# Fitting an antibody Fv to a charged face of a MazF family protein

This site asked a binder to accommodate opposite charges lying close together. Arginines and glutamates shared its strands, acidic loops lay alongside, and among them sat a small hydrophobic patch. The target was a MazF family transcriptional regulator from Pseudonocardiales, possibly one domain of the full protein.

Target sequence: MRRGEVWRYRSVIEREGRSPLRLILSADSLIASSSVPTVYGAHFADTDPQSLVAVRVGEFGWANLVEIDRPLRSRLIERVGEATTVEMEQIDNALRATFEL

Starting Fv: VH: DVQLQESGPSLVKPSQTLSLTCSVTGDTESIIGISWIRKFPGNRLEYMGYVTRGGSTYYNPSLKSRISITRDTSKNQYYLDLNSVTTEDTATYYCANQLLNYWGQGTLVTVSA VL: DIVLTQSPATLSVTPGNSVSLSCRASQSIERHLHWYQQKSHESPRLLIKFANELVSGIPSRFSGSGSGTDFTLSINSVETEDFGMYFCQQSYELPRTFGGGTKLEIK

Predicted complex (target, then binder):
Amino acid sequence: MRRGEVWRYRSVIEREGRSPLRLILSADSLIASSSVPTVYGAHFADTDPQSLVAVRVGEFGWANLVEIDRPLRSRLIERVGEATTVEMEQIDNALRATFEL
Amino acid sequence: DVQLQESGPSLVKPSQTLSLTCSVTGDTESIIGISWIRKFPGNRLEYMGYVTRGGSTYYNPSLKSRISITRDTSKNQYYLDLNSVTTEDTATYYCANQLLNYWGQGTLVTVSA
Amino acid sequence: DIVLTQSPATLSVTPGNSVSLSCRASQSIERHLHWYQQKSHESPRLLIKFANELVSGIPSRFSGSGSGTDFTLSINSVETEDFGMYFCQQSYELPRTFGGGTKLEIK
């Protein structure tokens, strides 16, 4: 698991109509820490949210940087892809905008 | 496991609309969208486009306004319409999940007068 | 569109020997290159994703390498079930594109 990967998440409580995908946002050094059971992930929207902080990532939909959660590592069951370098630059810019950095 | 199956006519006349259905069974919630791909005689593959479960679409510019990809999520069915076909549209048509790791068996469509 | 050029077009091999199939992209696609097998009367089967990641259930005699523009699919000790068409496909940008294929046939 590395920053920029797209994973399928199996939630404990199903939420109808929501994408099961997460874009991994945690720094690789934090991902490597075995003592932390979660990582930071962005949700995907299936349709364009028309937001300055939503980024199209391939066929996975729009990573919505106002919808960040902390999925459990044990429930990230399948890596389905990864963002390109250009897409991650856009994600980084959207994160800076979201958090005013 | 998820299964994909194409259905529709095997013969279409020039100038008509080619209409195909992709039916999804099994783990239907693992599908985030459906892509359509065609294989011409001579083994050339062409990515046609996709539709997501949420209804967002992409169409290959090579097909311009001739293509429409739609879905009915309540039926787990996805649809391809290709307008104004010619003999050059003769191909085997596949649906696949958006990640292209699950494919239907394909259906040969012949465009002939 | 990103053009993928596969070589050779046809590769004849005696079972038990090893082969390498080439895919070259017209621009860098990083590691967003995938390999498929298609046997007669079957749909494409994904073998390798993201240049070098073997898909679950695919025999370990298959491997992939490369990044940027030059990619290789290797089959170590070809078996009779391996004969068929092999395609590369890029997911770096839309439209997704495929190589022209390499036919692997018995010598």
């Amino acid at each position: 698991m590395r920053r920029g990967e797209v994973w399928r998440y199996r939630s404990v409580i199903e939420r109808e109509g929501r994408s099961p995908l997460r874009l991994i946002l945690s720094a690789d050094s934090l991902i490597a820490s075995s003592s932390v059971p979660t990582v930071y992930g962005a949700h995907f929207a299936d349709t364009d949210p028309q937001s300055l902080v939503a980024v199209r990532v391939g066929e996975f939909g729009w990573a919505n940087l106002v919808e960040i959660d902390r999925p459990l590592r044990s429930r990230l069951i399948e890596r389905v892809g990864e963002a390109t370098t250009v897409e991650m630059e856009q994600i980084d810019n959207a994160l800076r905008a979201t958090f005013e950095l | 496991d998820v299964q994909l199956q194409e259905s529709g006519p095997s013969l279409v006349k020039p100038s008509q609309t080619l209409s195909l259905t992709c039916s999804v069974t099994g783990d239907t919630e693992s599908i985030i969208g459906i892509s359509w791909i065609r294989k011409f005689p001579g083994n050339r593959l062409e990515y046609m486009g996709y539709v997501t479960r949420g209804g967002s679409t992409y169409y290959n510019p090579s097909l311009k306004s001739r293509i429409s990809i739609t879905r009915d999520t309540s039926k787990n069915q996805y649809y391809l319409d290709l307008n104004s076909v010619t003999t050059e549209d003769t191909a085997t048509y596949y649906c696949a999940n958006q990640l292209l790791n699950y494919w239907g068996q394909g259906t040969l469509v012949t465009v002939s007068a | 569109d990103i053009v993928l050029t596969q070589s050779p077009a046809t590769l004849s091999v005696t079972p038990g020997n090893s082969v390498s199939l080439s895919c070259r992209a017209s621009q860098s696609i990083e590691r967003h290159l995938h390999w498929y097998q298609q046997k007669s009367h079957e749909s494409p089967r994904l073998l390798i994703k993201f240049a070098n990641e073997l898909v679950s259930g695919i025999p370990s005699r298959f491997s992939g390498s490369g990044s940027g523009t030059d990619f290789t699919l290797s089959i170590n000790s070809v078996e009779t079930e391996d004969f068929g068409m092999y395609f590369c496909q890029q997911s770096y940008e839309l439209p997704r594109t495929f190589g022209g294929g390499t036919k692997l046939e018995i010598k």

All structures and binding effects described here were computed predictions, not laboratory measurements. Numbering is sequential along each chain rather than by an antibody scheme, and binder residues are marked VH or VL.

At the start, VH met the target's Asp46, Arg56 and Glu59 and the patch of Leu21, Phe60 and Val80. VL lay mainly along the target's stretch from Arg79 to Thr85.

## The VL loops and the hydrophobic patch

VL Y92H, in CDR-L3, lowered predicted affinity relative to the starting design. Histidine rested against the target's loop residue Thr84, as tyrosine had, while VL Arg31 came near the like charge of target Arg2. The smaller, more polar ring may have covered the threonine less well.

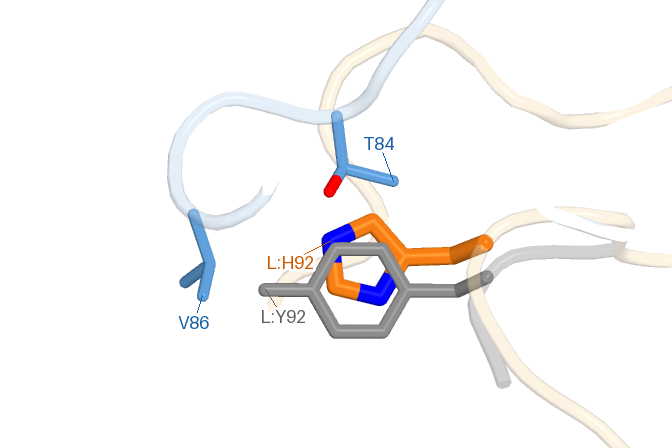
VL Y92H is shown by target Thr84 and Val86, with the old side chain gray, the new one orange and target residues blue. In every panel, a dashed line is a polar contact in that particular model; some don't hold up in repeat predictions, and the text doesn't count them.

VH E29Q + VL R31S + VL F50I was strongly disfavored by the calculation. No reliable complex emerged. VL Arg31 had formed a salt bridge with target Glu82, and VL Phe50 had covered target Arg79, Gly81 and Glu82. VH Glu29 had lacked a steady contact, making the VL edits the likelier causes.

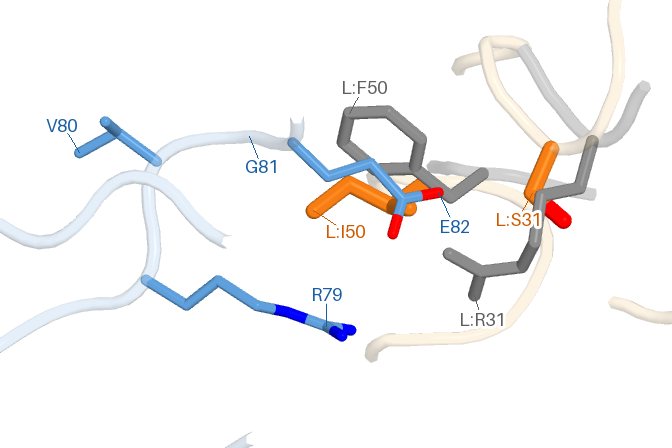
VL F50I and VL R31S appear beside target Arg79, Val80, Gly81 and Glu82.

With VH Y50K + VH L99F + VL R31Y, predicted affinity fell steeply. The Fv could not be placed with confidence. The edits removed both the VH Tyr50 hydrogen bond to target Arg56 and the VL Arg31 salt bridge, and enlarged VH Leu99 beside target Phe60 and Val80. A lysine facing arginine may have added repulsion.

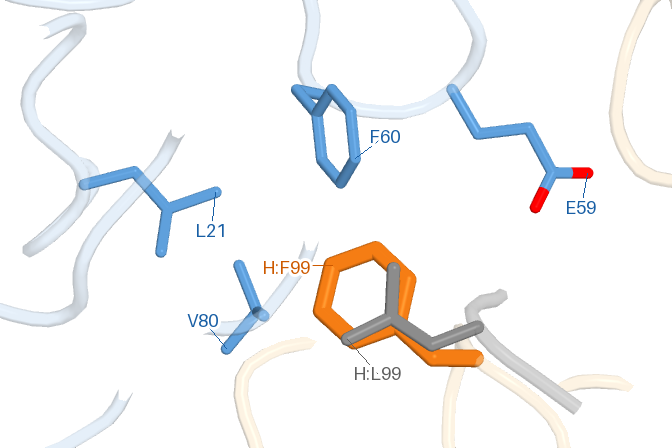
VH L99F is drawn with target Leu21, Glu59, Phe60 and Val80.

The calculation also heavily disfavored VH I32W + VH L99Y + VL L94Y. Before the edits, VH Ile32 and VH Leu99 had shared the hydrophobic patch and VL Leu94 had grazed target Arg56. Afterward, the binding arrangement was uncertain. Three large aromatics may have exceeded the available room.

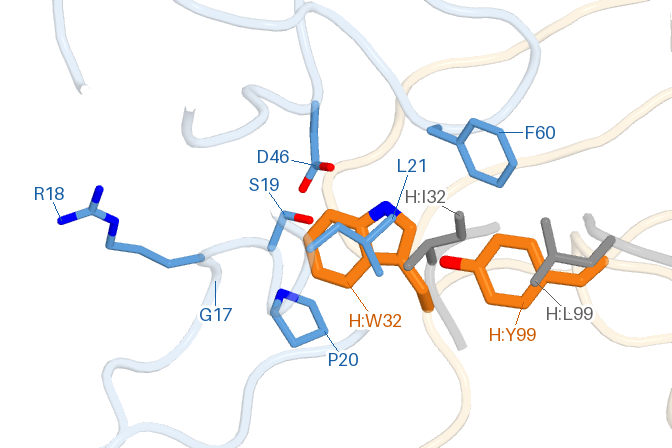
VH I32W and VH L99Y appear with target Gly17 through Leu21, Asp46 and Phe60.

For VH Q98M + VH L99A + VL N52D, predicted affinity rose, and this variant became the running best. In CDR-H3, VH Met98 stayed against target Glu59 but lost glutamine's hydrogen bond to its backbone, and VH Ala99 only brushed target Val80. VL position 52 made no steady contact either way. Like charges also approached, VL Arg31 near target Arg2 and VL Glu53 near target Glu82. The contacts did not explain the gain, and no single edit could be credited.

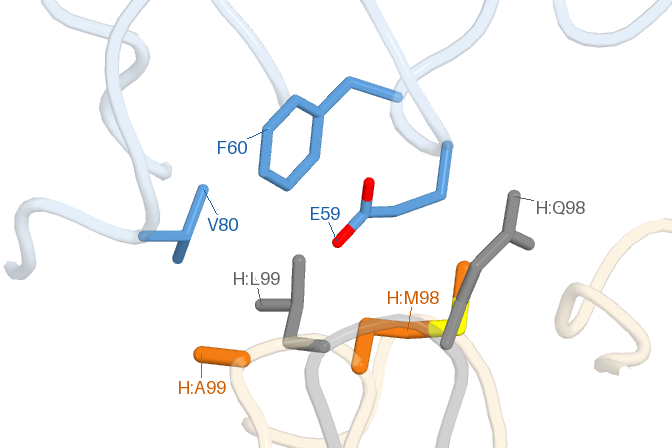
VH Q98M and VH L99A are shown against target Glu59, Phe60 and Val80.

## The acidic loops and the helix edge

VH T52S, in CDR-H2, was favored by the calculation and carried forward. Serine kept the hydrogen bond to target Asp46 without threonine's packing, and VL Glu53 no longer sat near target Glu82. The hydroxyl appeared to be the useful part, with threonine's methyl perhaps awkward beside a carboxylate.

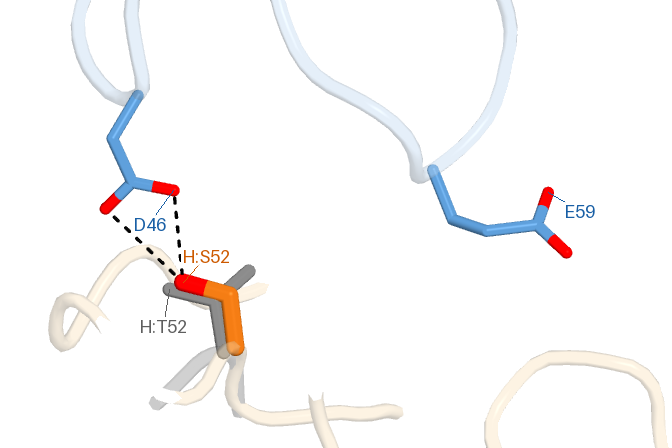
VH T52S is drawn with target Asp46 and Glu59.

Predicted affinity fell sharply with VL E30R, in CDR-L1. Glutamate had hydrogen-bonded to both the backbone and side chain of the target's helical Thr85, whereas the arginine variant gave no dependable complex. Arginine's side chain donates hydrogen bonds, so it probably could not replace an acceptor.

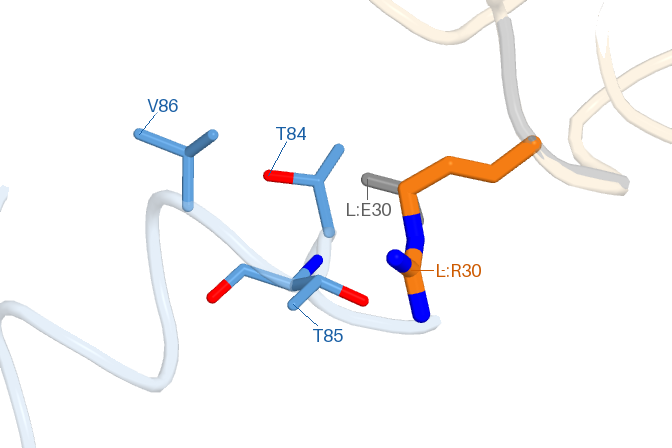
VL E30R is overlaid on the earlier design's pose beside target Thr84, Thr85 and Val86.

VL R96N, in CDR-L3, was strongly disfavored in the prediction. It removed a salt bridge to target Glu59 and left the Fv's placement unresolved. Short, neutral asparagine presumably lacked both the reach and the charge for that acidic loop.

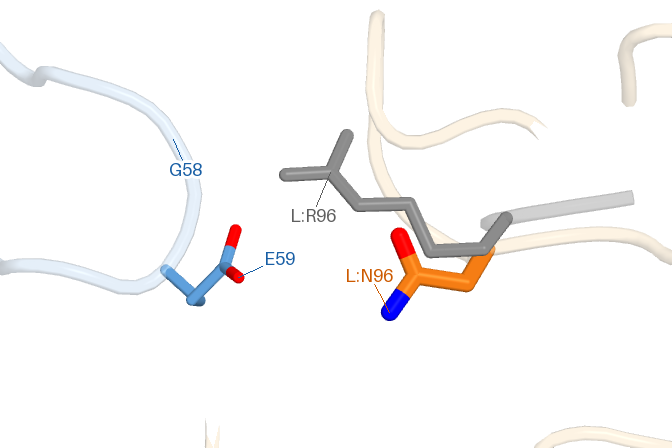
VL R96N appears near target Gly58 and Glu59.

## The Arg79 strand and the rim of the site

VH S52T + VL F50I + VL E53L brought a large fall in predicted affinity. In CDR-L2, VL Ile50 still met target Arg79 and Gly81 but missed Glu82, and VL Leu53 replaced a salt bridge to target Arg79 with simple packing. The Fv shifted, and VH lost its hydrogen bonds to target Asp46 along with some packing on Leu21 and Glu59. A disturbance on one chain may have spread to the other, though both had been edited.

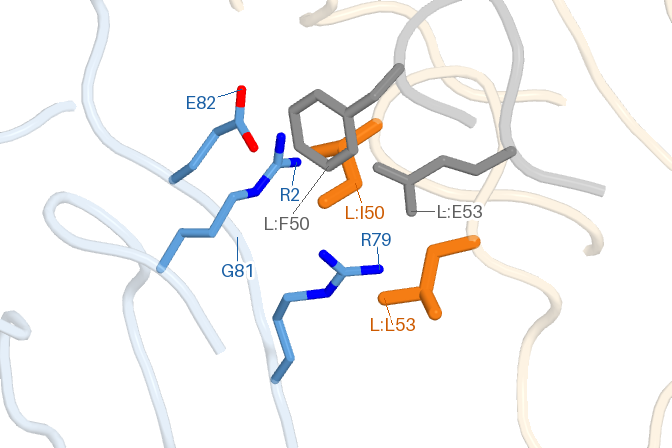
VL F50I and VL E53L are shown with target Arg2, Arg79, Gly81 and Glu82.

VH R53I left predicted affinity essentially unchanged and was not kept. This CDR-H2 arginine had only skimmed target Pro20, and isoleucine found no steady partner, suggesting a peripheral position. VL Arg31 moved clear of target Arg2 without evident benefit.

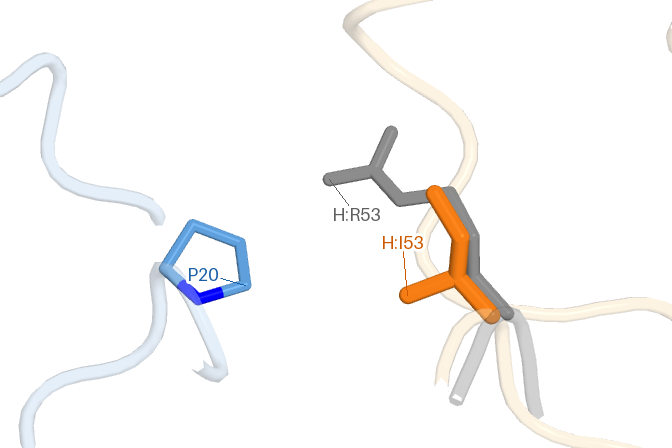
VH R53I is drawn beside target Pro20.

The calculation weighed heavily against VH G54Q + VL F50I + VL Y92D. The variant had no trustworthy bound structure. It had given up the rings covering the target's Arg79 strand and Thr84, and added a side chain close to target Asp46. Any of these could have contributed, although every variant containing VL F50I had fared badly.

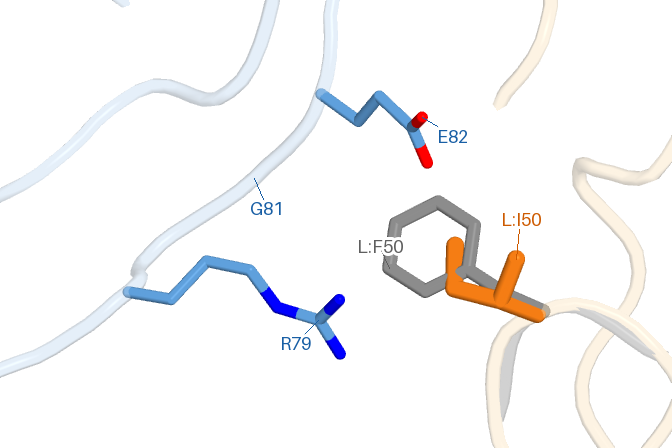
VL F50I is overlaid on the earlier design's pose with target Arg79, Gly81 and Glu82.

Predicted affinity fell with VH E29D + VL R31K + VL H32Q. VL Lys31 kept a positive charge but lost the salt bridge to target Glu82. VL Gln32 hydrogen-bonded to that residue's backbone, replacing histidine's packing on target Glu82 and Thr84. VH Asp29 remained near acidic target Glu14, and VL Glu53 again approached target Glu82. The new bond apparently did not repay the losses.

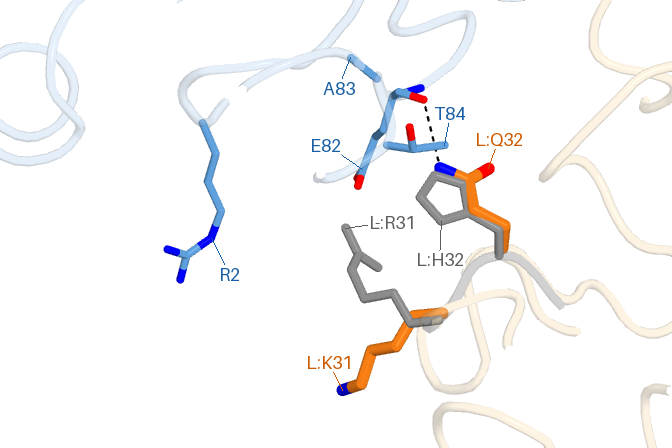
VL H32Q and VL R31K appear with target Arg2, Glu82, Ala83 and Thr84.

VL E30L sent predicted affinity far below that of the running best. Leucine's side chain could not reproduce the hydrogen bonds to target Thr85, and no convincing complex formed. Since a basic and a nonpolar replacement had both failed, the lost carboxylate seemed the common cause.

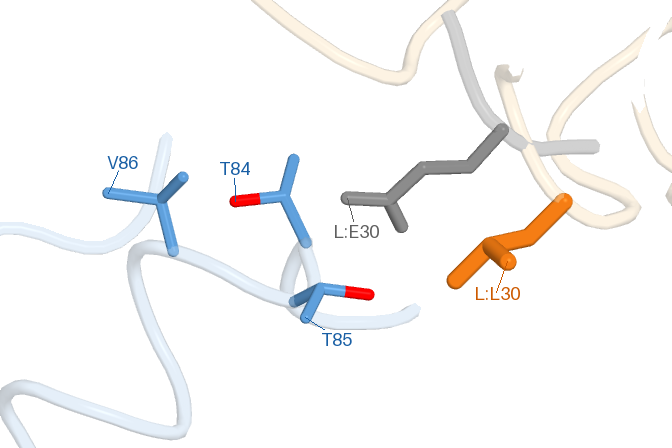
VL E30L is shown by target Thr84, Thr85 and Val86.

## The VH loops and the aromatic contacts

VH S56G + VH L100V + VH N101D raised predicted affinity and became the running best. In CDR-H2, VH Ser56 had packed against and hydrogen-bonded to target Asp46, whereas glycine only lightly touched target Asp46 and Thr47. Neither CDR-H3 position had a steady contact before or after. The contacts offered no explanation, though altered loop shape was a possibility.

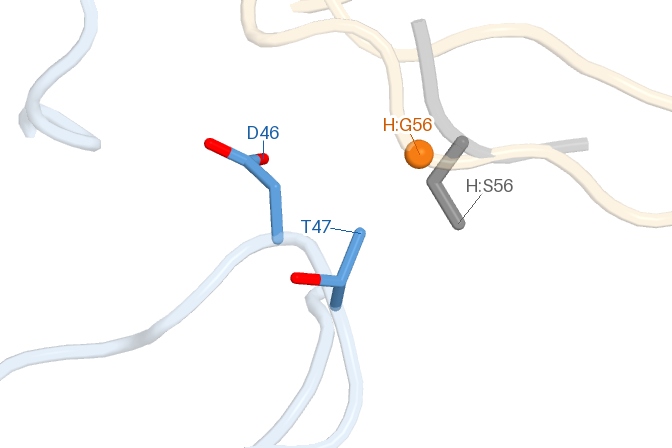
VH S56G is drawn with target Asp46 and Thr47.

On that background, VL F50M was strongly disfavored by the calculation. Methionine retained target Glu82 but lost Arg79 and Gly81, and VH Asp101 came near the like charge of target Glu78. Glycine leaves a strand's backbone exposed, and a flat ring probably covered it better than a flexible chain.

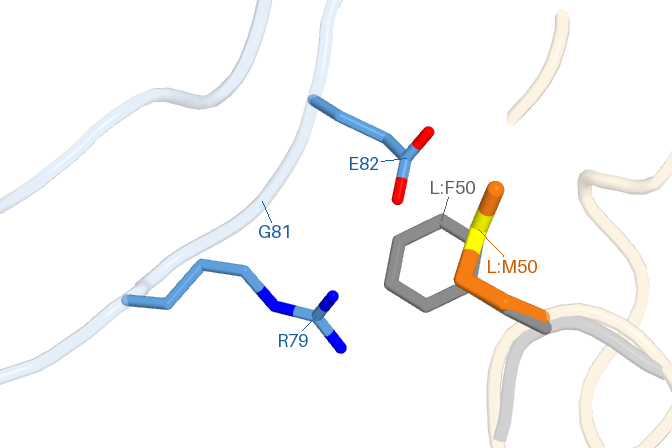
VL F50M appears against target Arg79, Gly81 and Glu82.

A steep fall in predicted affinity followed VH E29D + VH I31L + VH G56S. The restored serine merely brushed target Asp46 without recovering its hydrogen bonds. In CDR-H1, VH Asp29 left the vicinity of target Glu14, and VH position 31 still had no steady contact. These small changes did not account for so large a loss.

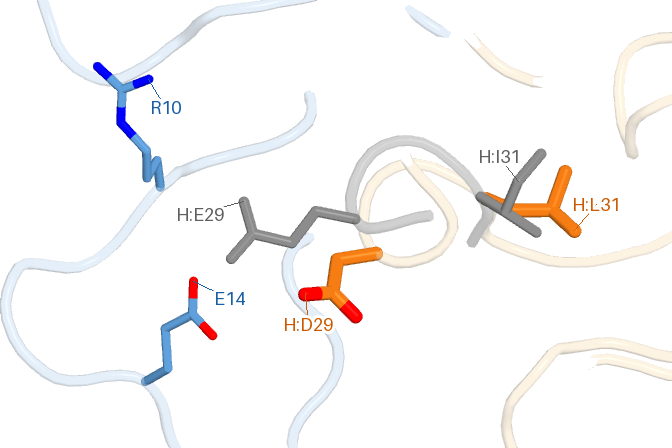
VH E29D and VH I31L are shown with target Arg10 and Glu14.

VH Y50Q, in CDR-H2, greatly lowered predicted affinity. Glutamine stayed against target Glu59 and gained a hydrogen bond to its backbone, but tyrosine's bond to target Arg56 was gone. The ring's reach and rigidity likely mattered more than the replacement bond.

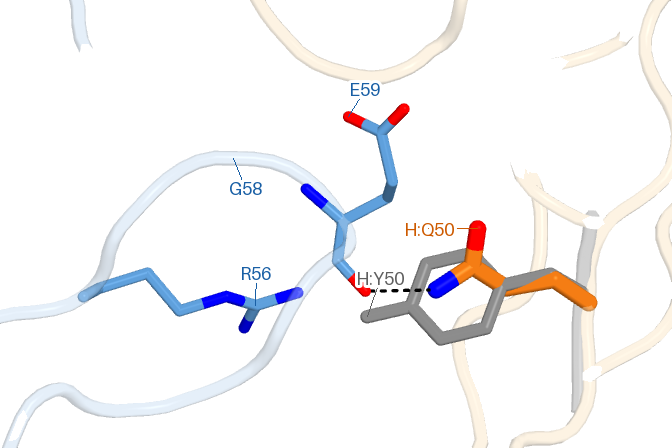
VH Y50Q is drawn among target Arg56, Gly58 and Glu59.

VH T28V + VH S52T + VL Y92H was heavily disfavored by the calculation. VH position 28 had no steady contact in either form, VH Thr52 still bonded to target Asp46, and VL His92 still met target Thr84. The contacts left the loss unexplained, but its direction agreed with the single edits that had favored VH Ser52 and VL Tyr92.

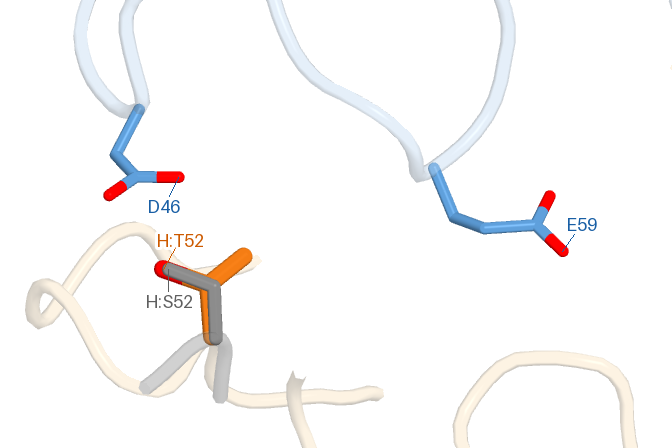
VH S52T appears beside target Asp46 and Glu59.

## The whole interface

The overall best design carried VH T52S + S56G + Q98M + L99A + L100V + N101D and VL N52D. Its predicted affinity was far above that of the start, and its interface was modelled with confidence.

Final Fv: VH: DVQLQESGPSLVKPSQTLSLTCSVTGDTESIIGISWIRKFPGNRLEYMGYVSRGGGTYYNPSLKSRISITRDTSKNQYYLDLNSVTTEDTATYYCANMAVDYWGQGTLVTVSA VL: DIVLTQSPATLSVTPGNSVSLSCRASQSIERHLHWYQQKSHESPRLLIKFADELVSGIPSRFSGSGSGTDFTLSINSVETEDFGMYFCQQSYELPRTFGGGTKLEIK

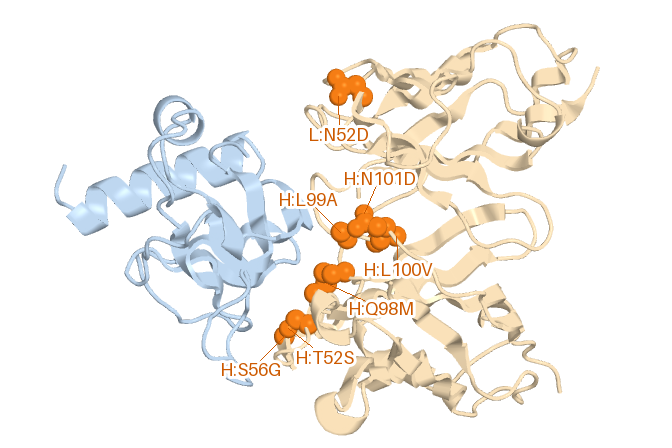
The final complex is shown with the target pale blue, the binder pale orange and side chains that differ from the start as orange spheres.

The predictions favored a binder that answered this target's polar groups specifically. Single edits gave the clearest support to a carboxylate at VL 30 for target Thr85, arginine at VL 96 for target Glu59, and serine's small hydroxyl at VH 52 for target Asp46. They also supported aromatic coverage: VH Tyr50 reaching target Arg56, VL Phe50 across the strand at target Gly81, and VL Tyr92 on target Thr84.

Combined edits pointed less directly to keeping VL Arg31 and VL His32 at target Glu82, VL Glu53 opposite target Arg79, and aliphatic VH Ile32 on the hydrophobic patch. VH Gly56, VL Asp52 and the new CDR-H3 residues were favored only within their groups.

The calculation disfavored removing salt bridges, replacing the interface rings with smaller or more flexible side chains, and combinations that put bulky aromatics at VH 32 or VH 99. A new hydrogen bond was no guarantee of higher predicted affinity when it came at the cost of an existing contact.